Client: The target is the HTH crp-type domain-containing protein from Anaerofustis stercorihominis.

Target sequence: MKKNKAQLILNEIEKRTSDLPKDYFLDSKDFNYSYYSTISVANDLNMQRTNVSKCLNELVEDKILIKITGKPILYFHKKSLKKILIRI

Starting minibinder: SLERILELLLEMVKNNHNFIPFAVAILAAIQEEIKEEEEESEERREELKALVREAFRRLATIARPSGRFSPEFVRFLRRQVEQ

The predicted pose of the binder on its target:
């Protein structure tokens, strides 16, 4: 059960990171920093915020995700970011 | 080369400031790669770290006056310069 939820959280961040160029090539009015936040992921997956936060930070410690401090804190999938670089 | 990648990121940000969190995430990923690199000389690694720090400085210069980013985010960028 916990492993299935961790995989869902990882898959969601991976998807969101992979979609980044589509979200940010548009005009600034549609820019939504919170999309990459704990709260956004927890709400969309219908999971407890504290459980999602713990999972995200464990993935950062494992070097799978990149954490950007701010208000809110943002999370990105490291390998997906690298794939975007190849396309640029 | 890292220099080419950094220039492309900065040009992308100049064209659309909404790319700043994305560029910051990419720079953070590159920074981790440099810290973990075992095959480069210490001189080369310090050179690469300096290039990344300068990119963070340039992004902070753009992000701060834009008004779109939290003080916490801007402080994060400035801390990367100090590394």
């Amino acid at each position: 059960m916990k492993k299935n939820k961790a995989q869902l959280i990882l898959n969601e961040i991976e998807k969101r990171t992979s979609d980044l160029p589509k979200d940010y090539f548009l005009d600034s009015k549609d820019f939504n920093y919170s999309y990459y936040s704990t709260i956004s992921v927890a709400n969309d997956l219908n999971m407890q915020r504290t459980n999602v936060s713990k999972c995200l930070n464990e993935l950062v410690e494992d070097k799978i995700l990149i954490k950007i401090t701010g208000k809110p804190i943002l999370y990105f999938h490291k390998k997906s970011l690298k794939k975007i670089l190849i396309r640029i | 080369s890292l220099e080419r990648i950094l220039e492309l990121l900065l040009e992308m940000v100049k064209n659309n400031h909404n790319f700043i969190p994305f560029a910051v995430a990419i720079l953070a990923a590159i920074q981790e790669e440099i810290k973990e690199e075992e095959e480069e000389s210490e001189e080369r690694r310090e050179e690469l770290k300096a290039l990344v720090r300068e990119a963070f400085r340039r992004l902070a210069t753009i992000a701060r006056p834009s008004g779109r980013f939290s003080p916490e985010f801007v402080r994060f960028l400035r801390r990367q310069v100090e590394q």

Consultant: Everything I say about structure and binding comes from computational prediction rather than measurement.

Client: Can you tell me whether L8I in the binder damages the interface?

Consultant: No, binding likely holds. Leucine and isoleucine both rest against the target's I88 from the binder's first helix, so this hydrophobic contact seems to accept either shape. The starting sequence remains the working design.

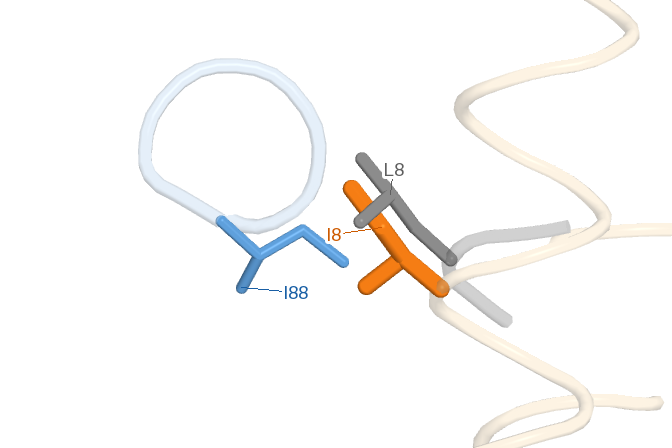
L8I beside the target's I88, with the old side chain gray, the new one orange and the target blue. Dashes in these pictures mark polar contacts in a single prediction; a bond that most other predictions lack is treated as absent in the text.

Client: Does A29V make this a weaker binder?

Consultant: Not weaker; it is predicted to be stronger. In the second helix, alanine touches the target's I66, while valine also reaches L81 and K82, probably filling spare room. The binder's F19 and P21 gain contacts with the target's F31 and L74, though its I26 leaves L85. A29V enters the working design.

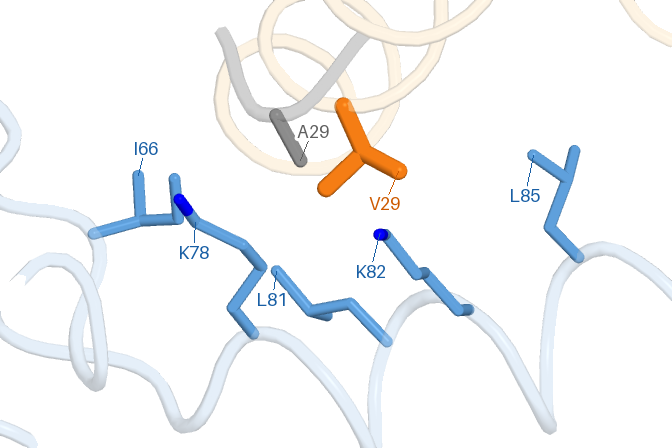
A29V with the target's I66, K78, L81, K82 and L85.

Client: Will the target be bound less tightly after F69A+F76L?

Consultant: Yes, far less tightly in the model. The binder's loop residue 69 loses its contact with the target's Y33, and leucine at 76, in the fourth helix, only grazes the target's T69. The binder's S70 also releases the target's K71. Two aromatic rings go at once, so I can't divide the blame.

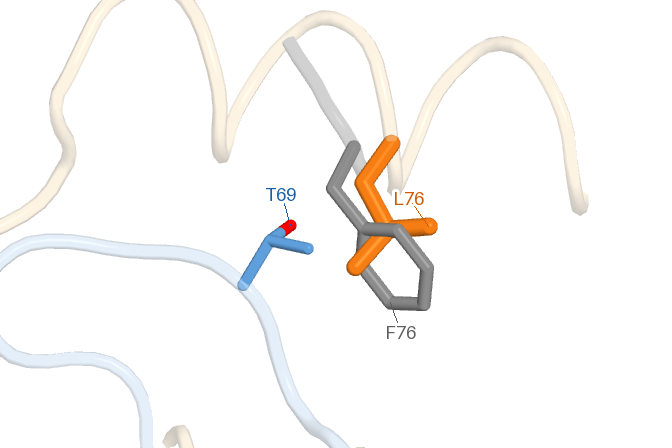
F76L with the target's T69.

Client: Is binding impaired by A25V?

Consultant: Yes, severely, by the prediction. This second-helix alanine sits against the target's I68 and F76, and with valine no reliable bound arrangement emerges. The fit is probably too close for a branched side chain.

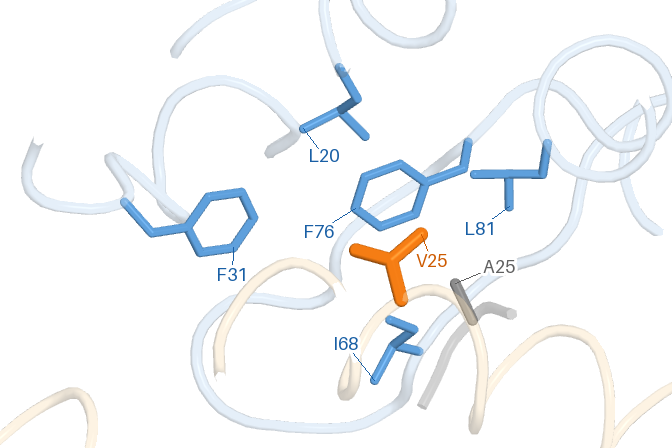
A25V with the target's L20, F31, I68, F76 and L81.

Client: Is the F69Y variant a weaker or stronger partner?

Consultant: Much weaker, the model suggests. The binder shifts, and tyrosine lies against the target's F31 instead of Y33. The binder's P21 also leaves Y33, and its S70 loses a hydrogen bond to the target's K71 backbone. Only a hydroxyl is added, so the original site may lack room or a polar partner for it.

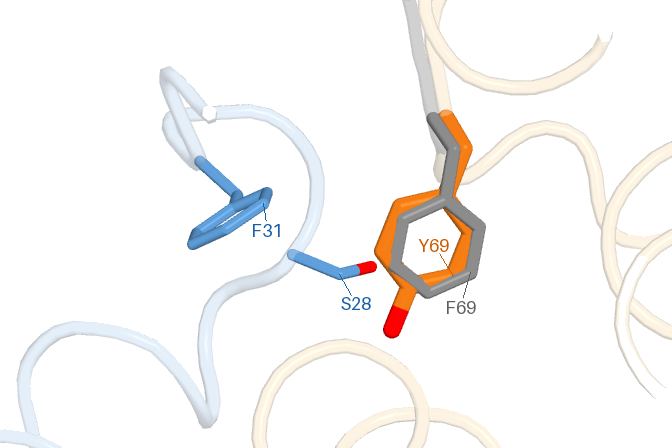
F69Y with the target's S28 and F31, the old binder laid onto the new pose.

Client: If E32F+F76D were the only difference from the working design, would binding remain the same?

Consultant: No, it is expected to fall sharply. In the second helix, phenylalanine at 32 touches the target's K78 but cannot keep glutamate's salt bridge. Aspartate at 76 still meets the target's T69 and adds a hydrogen bond, while the binder's S70 loses K71. Losing the charge pair or the ring could each be responsible.

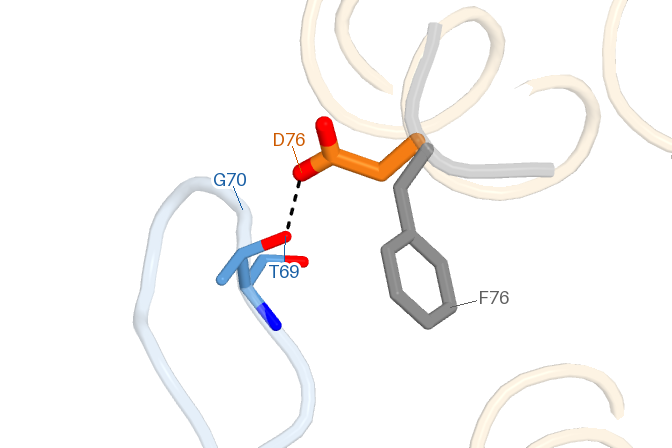
F76D with the target's T69 and G70.

Client: Does I5L+N16L damage the interface?

Consultant: Yes, binding likely suffers badly. The binder's I5, in the first helix, lies against the target's L85, and its loop residue N16 brushes S28, K29 and F31. Neither leucine keeps a steady contact, and the binder shifts, with no way to tell which substitution drives that.

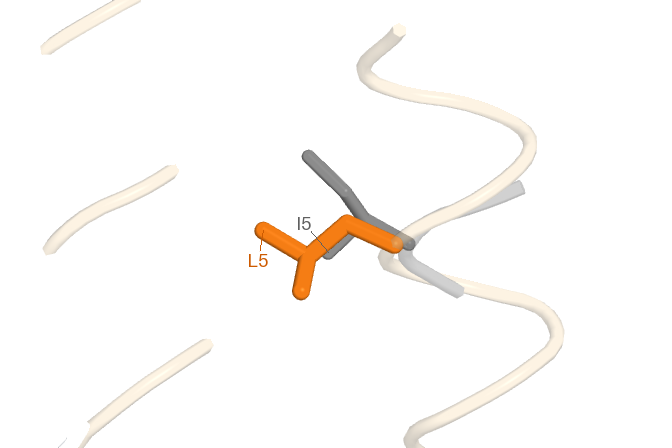
I5L, with the old binder laid onto the new pose and no target residue near enough to draw.

Client: Does N15I weaken the binder?

Consultant: Not weaker, just equivalent in the prediction. Asparagine at this first-helix position has no stable partner, whereas isoleucine reaches the target's Y24. The extra contact brings no evident benefit, and the working design still carries only A29V.

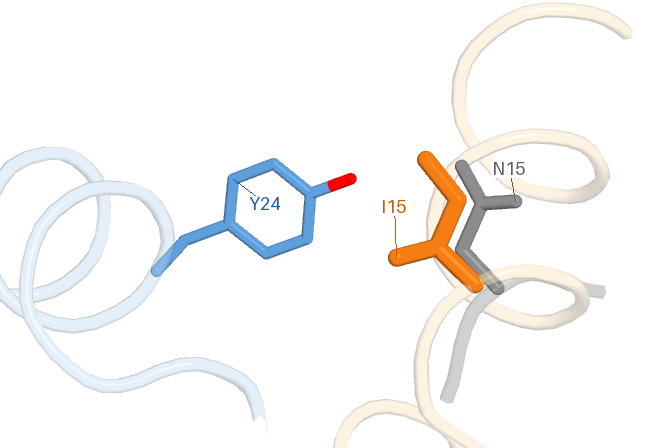
N15I with the target's Y24.

Client: Will the target be held less tightly after I26K?

Consultant: No, about equally tightly, as modelled. This second-helix isoleucine leans on the target's L81, while lysine hydrogen-bonds to the backbone of L81, K82 and I84. Its amine suits the carbonyls near a helix end, which may offset lost hydrophobic contact, including that between the binder's I30 and the target's L85. It isn't adopted.

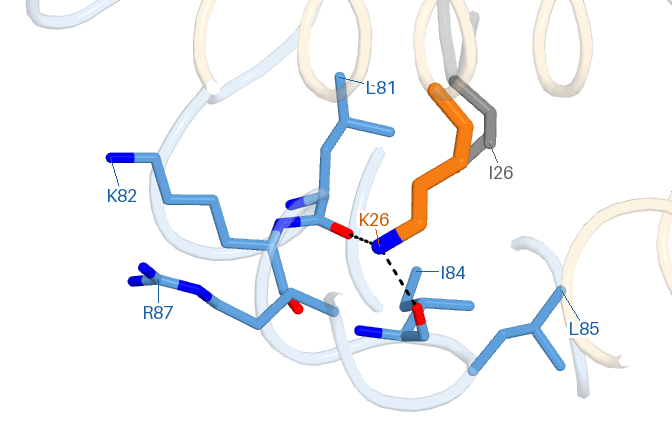
I26K with the target's L81, K82, I84, L85 and R87.

Client: Is binding impaired by S70Q?

Consultant: Yes, it is predicted to be greatly impaired. The loop serine nestles against the target's K71 and hydrogen-bonds to its backbone. Glutamine makes no lasting contact, and the binder's neighbouring F69 loses the target's Y33. A short side chain probably lets this loop sit close.

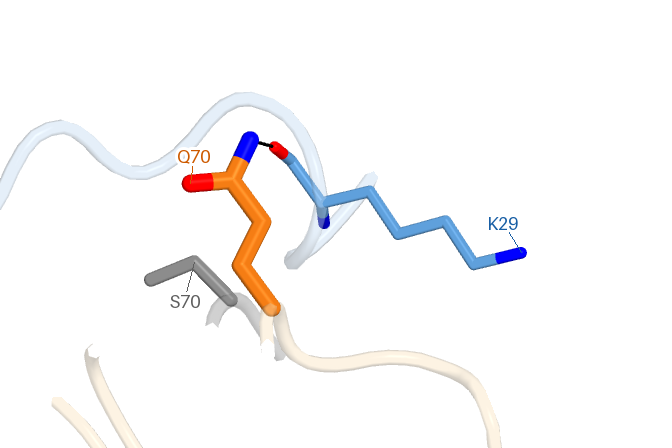
S70Q with the target's K29, the old binder laid onto the new pose.

Client: Is the M12I variant weaker or stronger?

Consultant: Stronger, it appears from the model. Both side chains meet the target's Y24 from the first helix, so the contacts don't explain the gain, though isoleucine's lower flexibility might. M12I joins A29V in the working design.

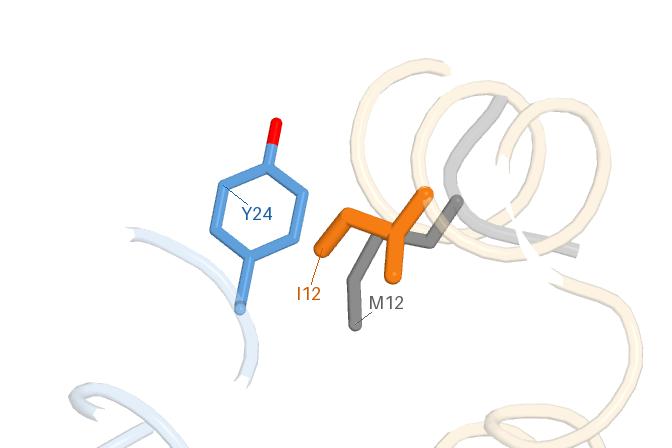
M12I with the target's Y24.

Client: With F69L+F73M as the only difference, would binding stay the same?

Consultant: No, the computed binding drops steeply. Methionine at 73, in the fourth helix, keeps phenylalanine's contact with the target's I68, but leucine at 69 loses Y33, as does the binder's P21. That fits a need for F69, although F73M may contribute.

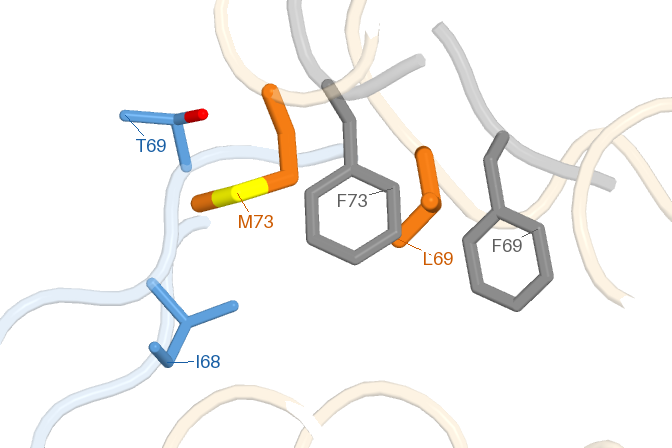
F69L+F73M with the target's I68 and T69, the old binder laid onto the new pose.

Client: Would you say F19L+F69H damages the interface?

Consultant: Yes, binding likely suffers. The binder's F19, in the second helix, spans the target's D23, Y24 and F31, while the smaller leucine reaches only F31. Histidine at 69 fails to hold the target's Y33. Either loss could account for the decline.

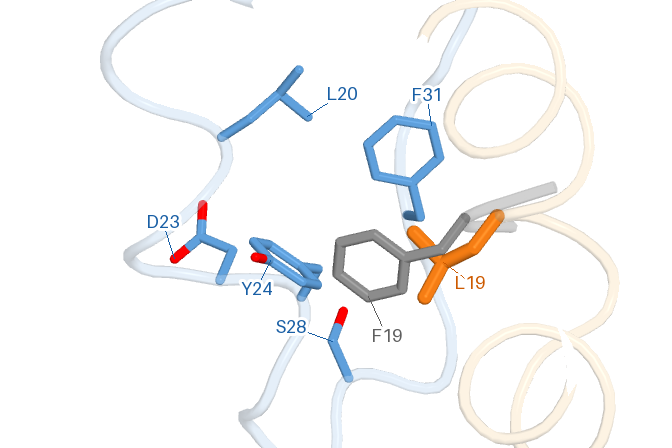
F19L with the target's L20, D23, Y24, S28 and F31.

Client: Does I12L+F69M make it a weaker binder?

Consultant: Yes, a far weaker one in the prediction. Leucine at 12 loses the target's Y24, methionine at 69 loses Y33, and the binder's R68 gives up its backbone hydrogen bond to Y33. Since position 69 changes too, this doesn't show how leucine at 12 would fare alone.

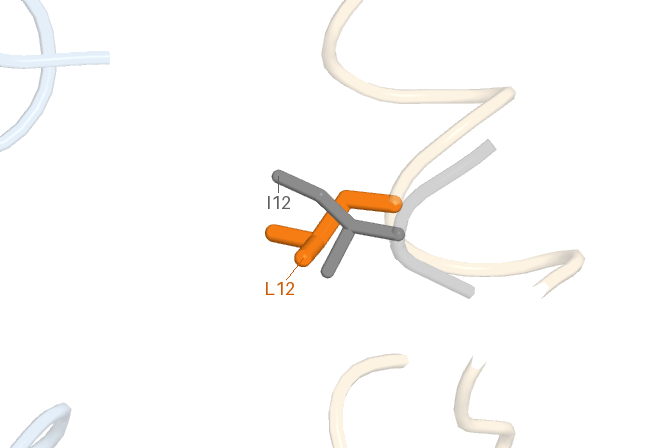
I12L, with the old binder laid onto the new pose and no target residue near enough to draw.

Client: Will binding be less tight after E33A?

Consultant: No, it is expected to be about as tight. This second-helix glutamate forms a salt bridge with the target's K82, and alanine has no steady contact. Salt bridges exposed to water often contribute little, which may apply here. The working design keeps E33.

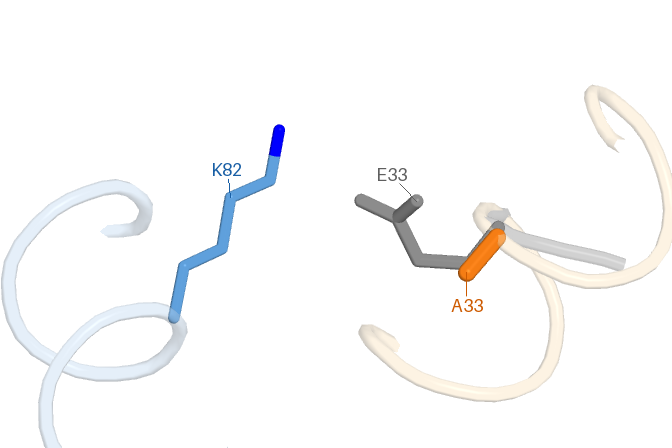
E33A with the target's K82.

Client: Is binding impaired by I5K+N15R?

Consultant: Not at all; predicted binding is enhanced. Isoleucine at 5 touches the target's L85 and I88; lysine keeps I88 and hydrogen-bonds to the L85 backbone. The binder's L9 and I26 also pick up the target's I88 and I84. Position 15 has no steady contact before or after, so the lysine is the more visible explanation, but neither substitution is isolated. Both enter the working design.

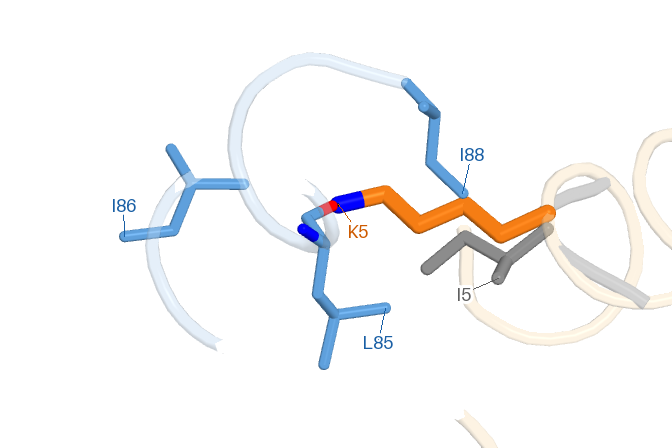
I5K with the target's L85, I86 and I88.

Client: Is the N18A variant a weaker or stronger partner?

Consultant: Apparently neither, in the model. Early in the second helix, asparagine touches the target's F31 and Y33 and hydrogen-bonds to the F31 backbone. Alanine retains only the side-on contact with F31, so the bond seems dispensable. N18 stays.

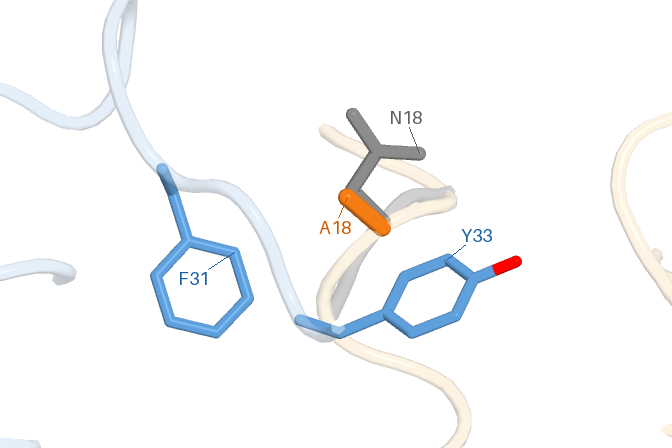
N18A with the target's F31 and Y33.

Client: If I26M were the only difference, would binding remain the same?

Consultant: Yes, the prediction is about the same. Methionine keeps isoleucine's contacts with the target's L81 and I84 and adds L85, while the binder's A25 loses L81. As with lysine, the position seems accommodating, and the working design is unchanged.

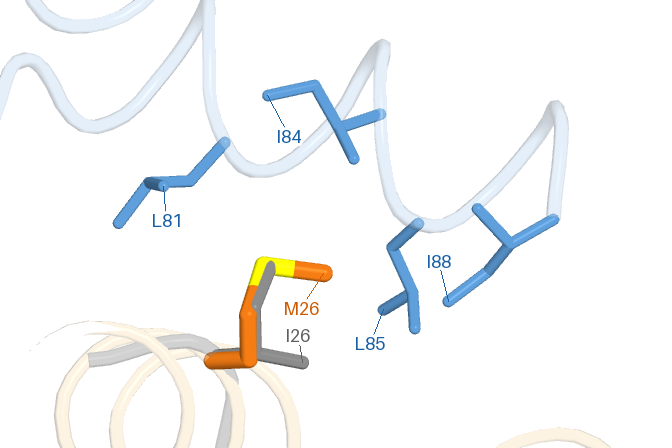
I26M with the target's L81, I84, L85 and I88.

Client: Can you tell me whether L9R damages the interface?

Consultant: Yes, binding likely suffers greatly. Arginine, like leucine, touches the target's I88 from the first helix, but the binder's L8, A25 and I26 lose the target's I88, L81 and I84, respectively. A long, charged side chain may unsettle this hydrophobic cluster.

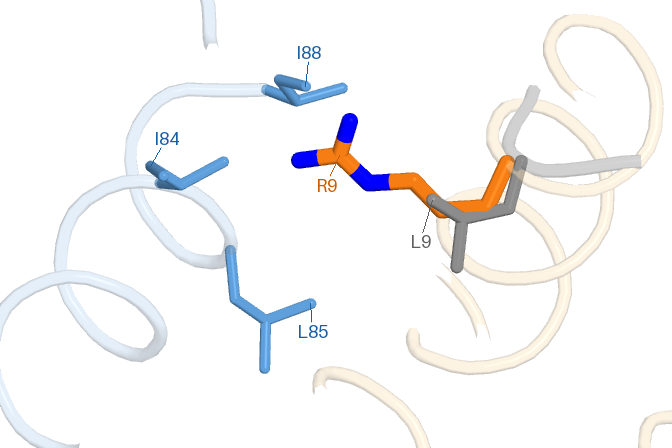
L9R with the target's I84, L85 and I88.

Client: Which design comes out best overall?

Consultant: The one carrying I5K+M12I+N15R+A29V. It is predicted to bind far better than the starting design, with a confidently modelled interface.

Its sequence is: SLERKLELLLEIVKRNHNFIPFAVAILAVIQEEIKEEEEESEERREELKALVREAFRRLATIARPSGRFSPEFVRFLRRQVEQ

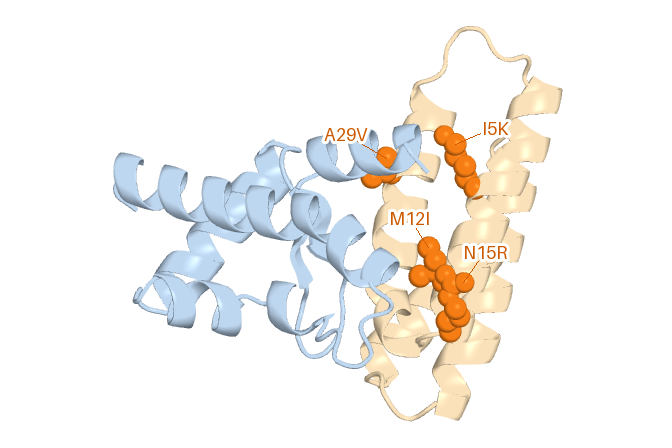
The final complex, with the target pale blue, the binder pale orange and the side chains that differ from the start as orange spheres.

Client: What does this target want from a binder?

Consultant: The predictions favor a largely hydrophobic second helix, with F19, P21, F22, A25 and V29 covering the target's L20, Y24, Y33, I68, F76, L81 and I84. Size matters in both directions: the binder does better with alanine than valine at 25, and the reverse at 29. In its first helix, they favor isoleucine at 12 against the target's Y24, leucine at 9 against I88, and lysine at 5, paired with R15, reaching the L85 backbone.

The binder's loop fares best with phenylalanine at 69 against the target's Y33 and serine at 70 against K71. Its F19, E32, F73 and F76 are worth keeping, though the evidence comes only from paired substitutions. Binder positions 8, 15, 18, 26 and 33 tolerate the replacements tried. The predictions argue against extra bulk at 25 or 70, arginine at 9, and replacing F69, even with tyrosine.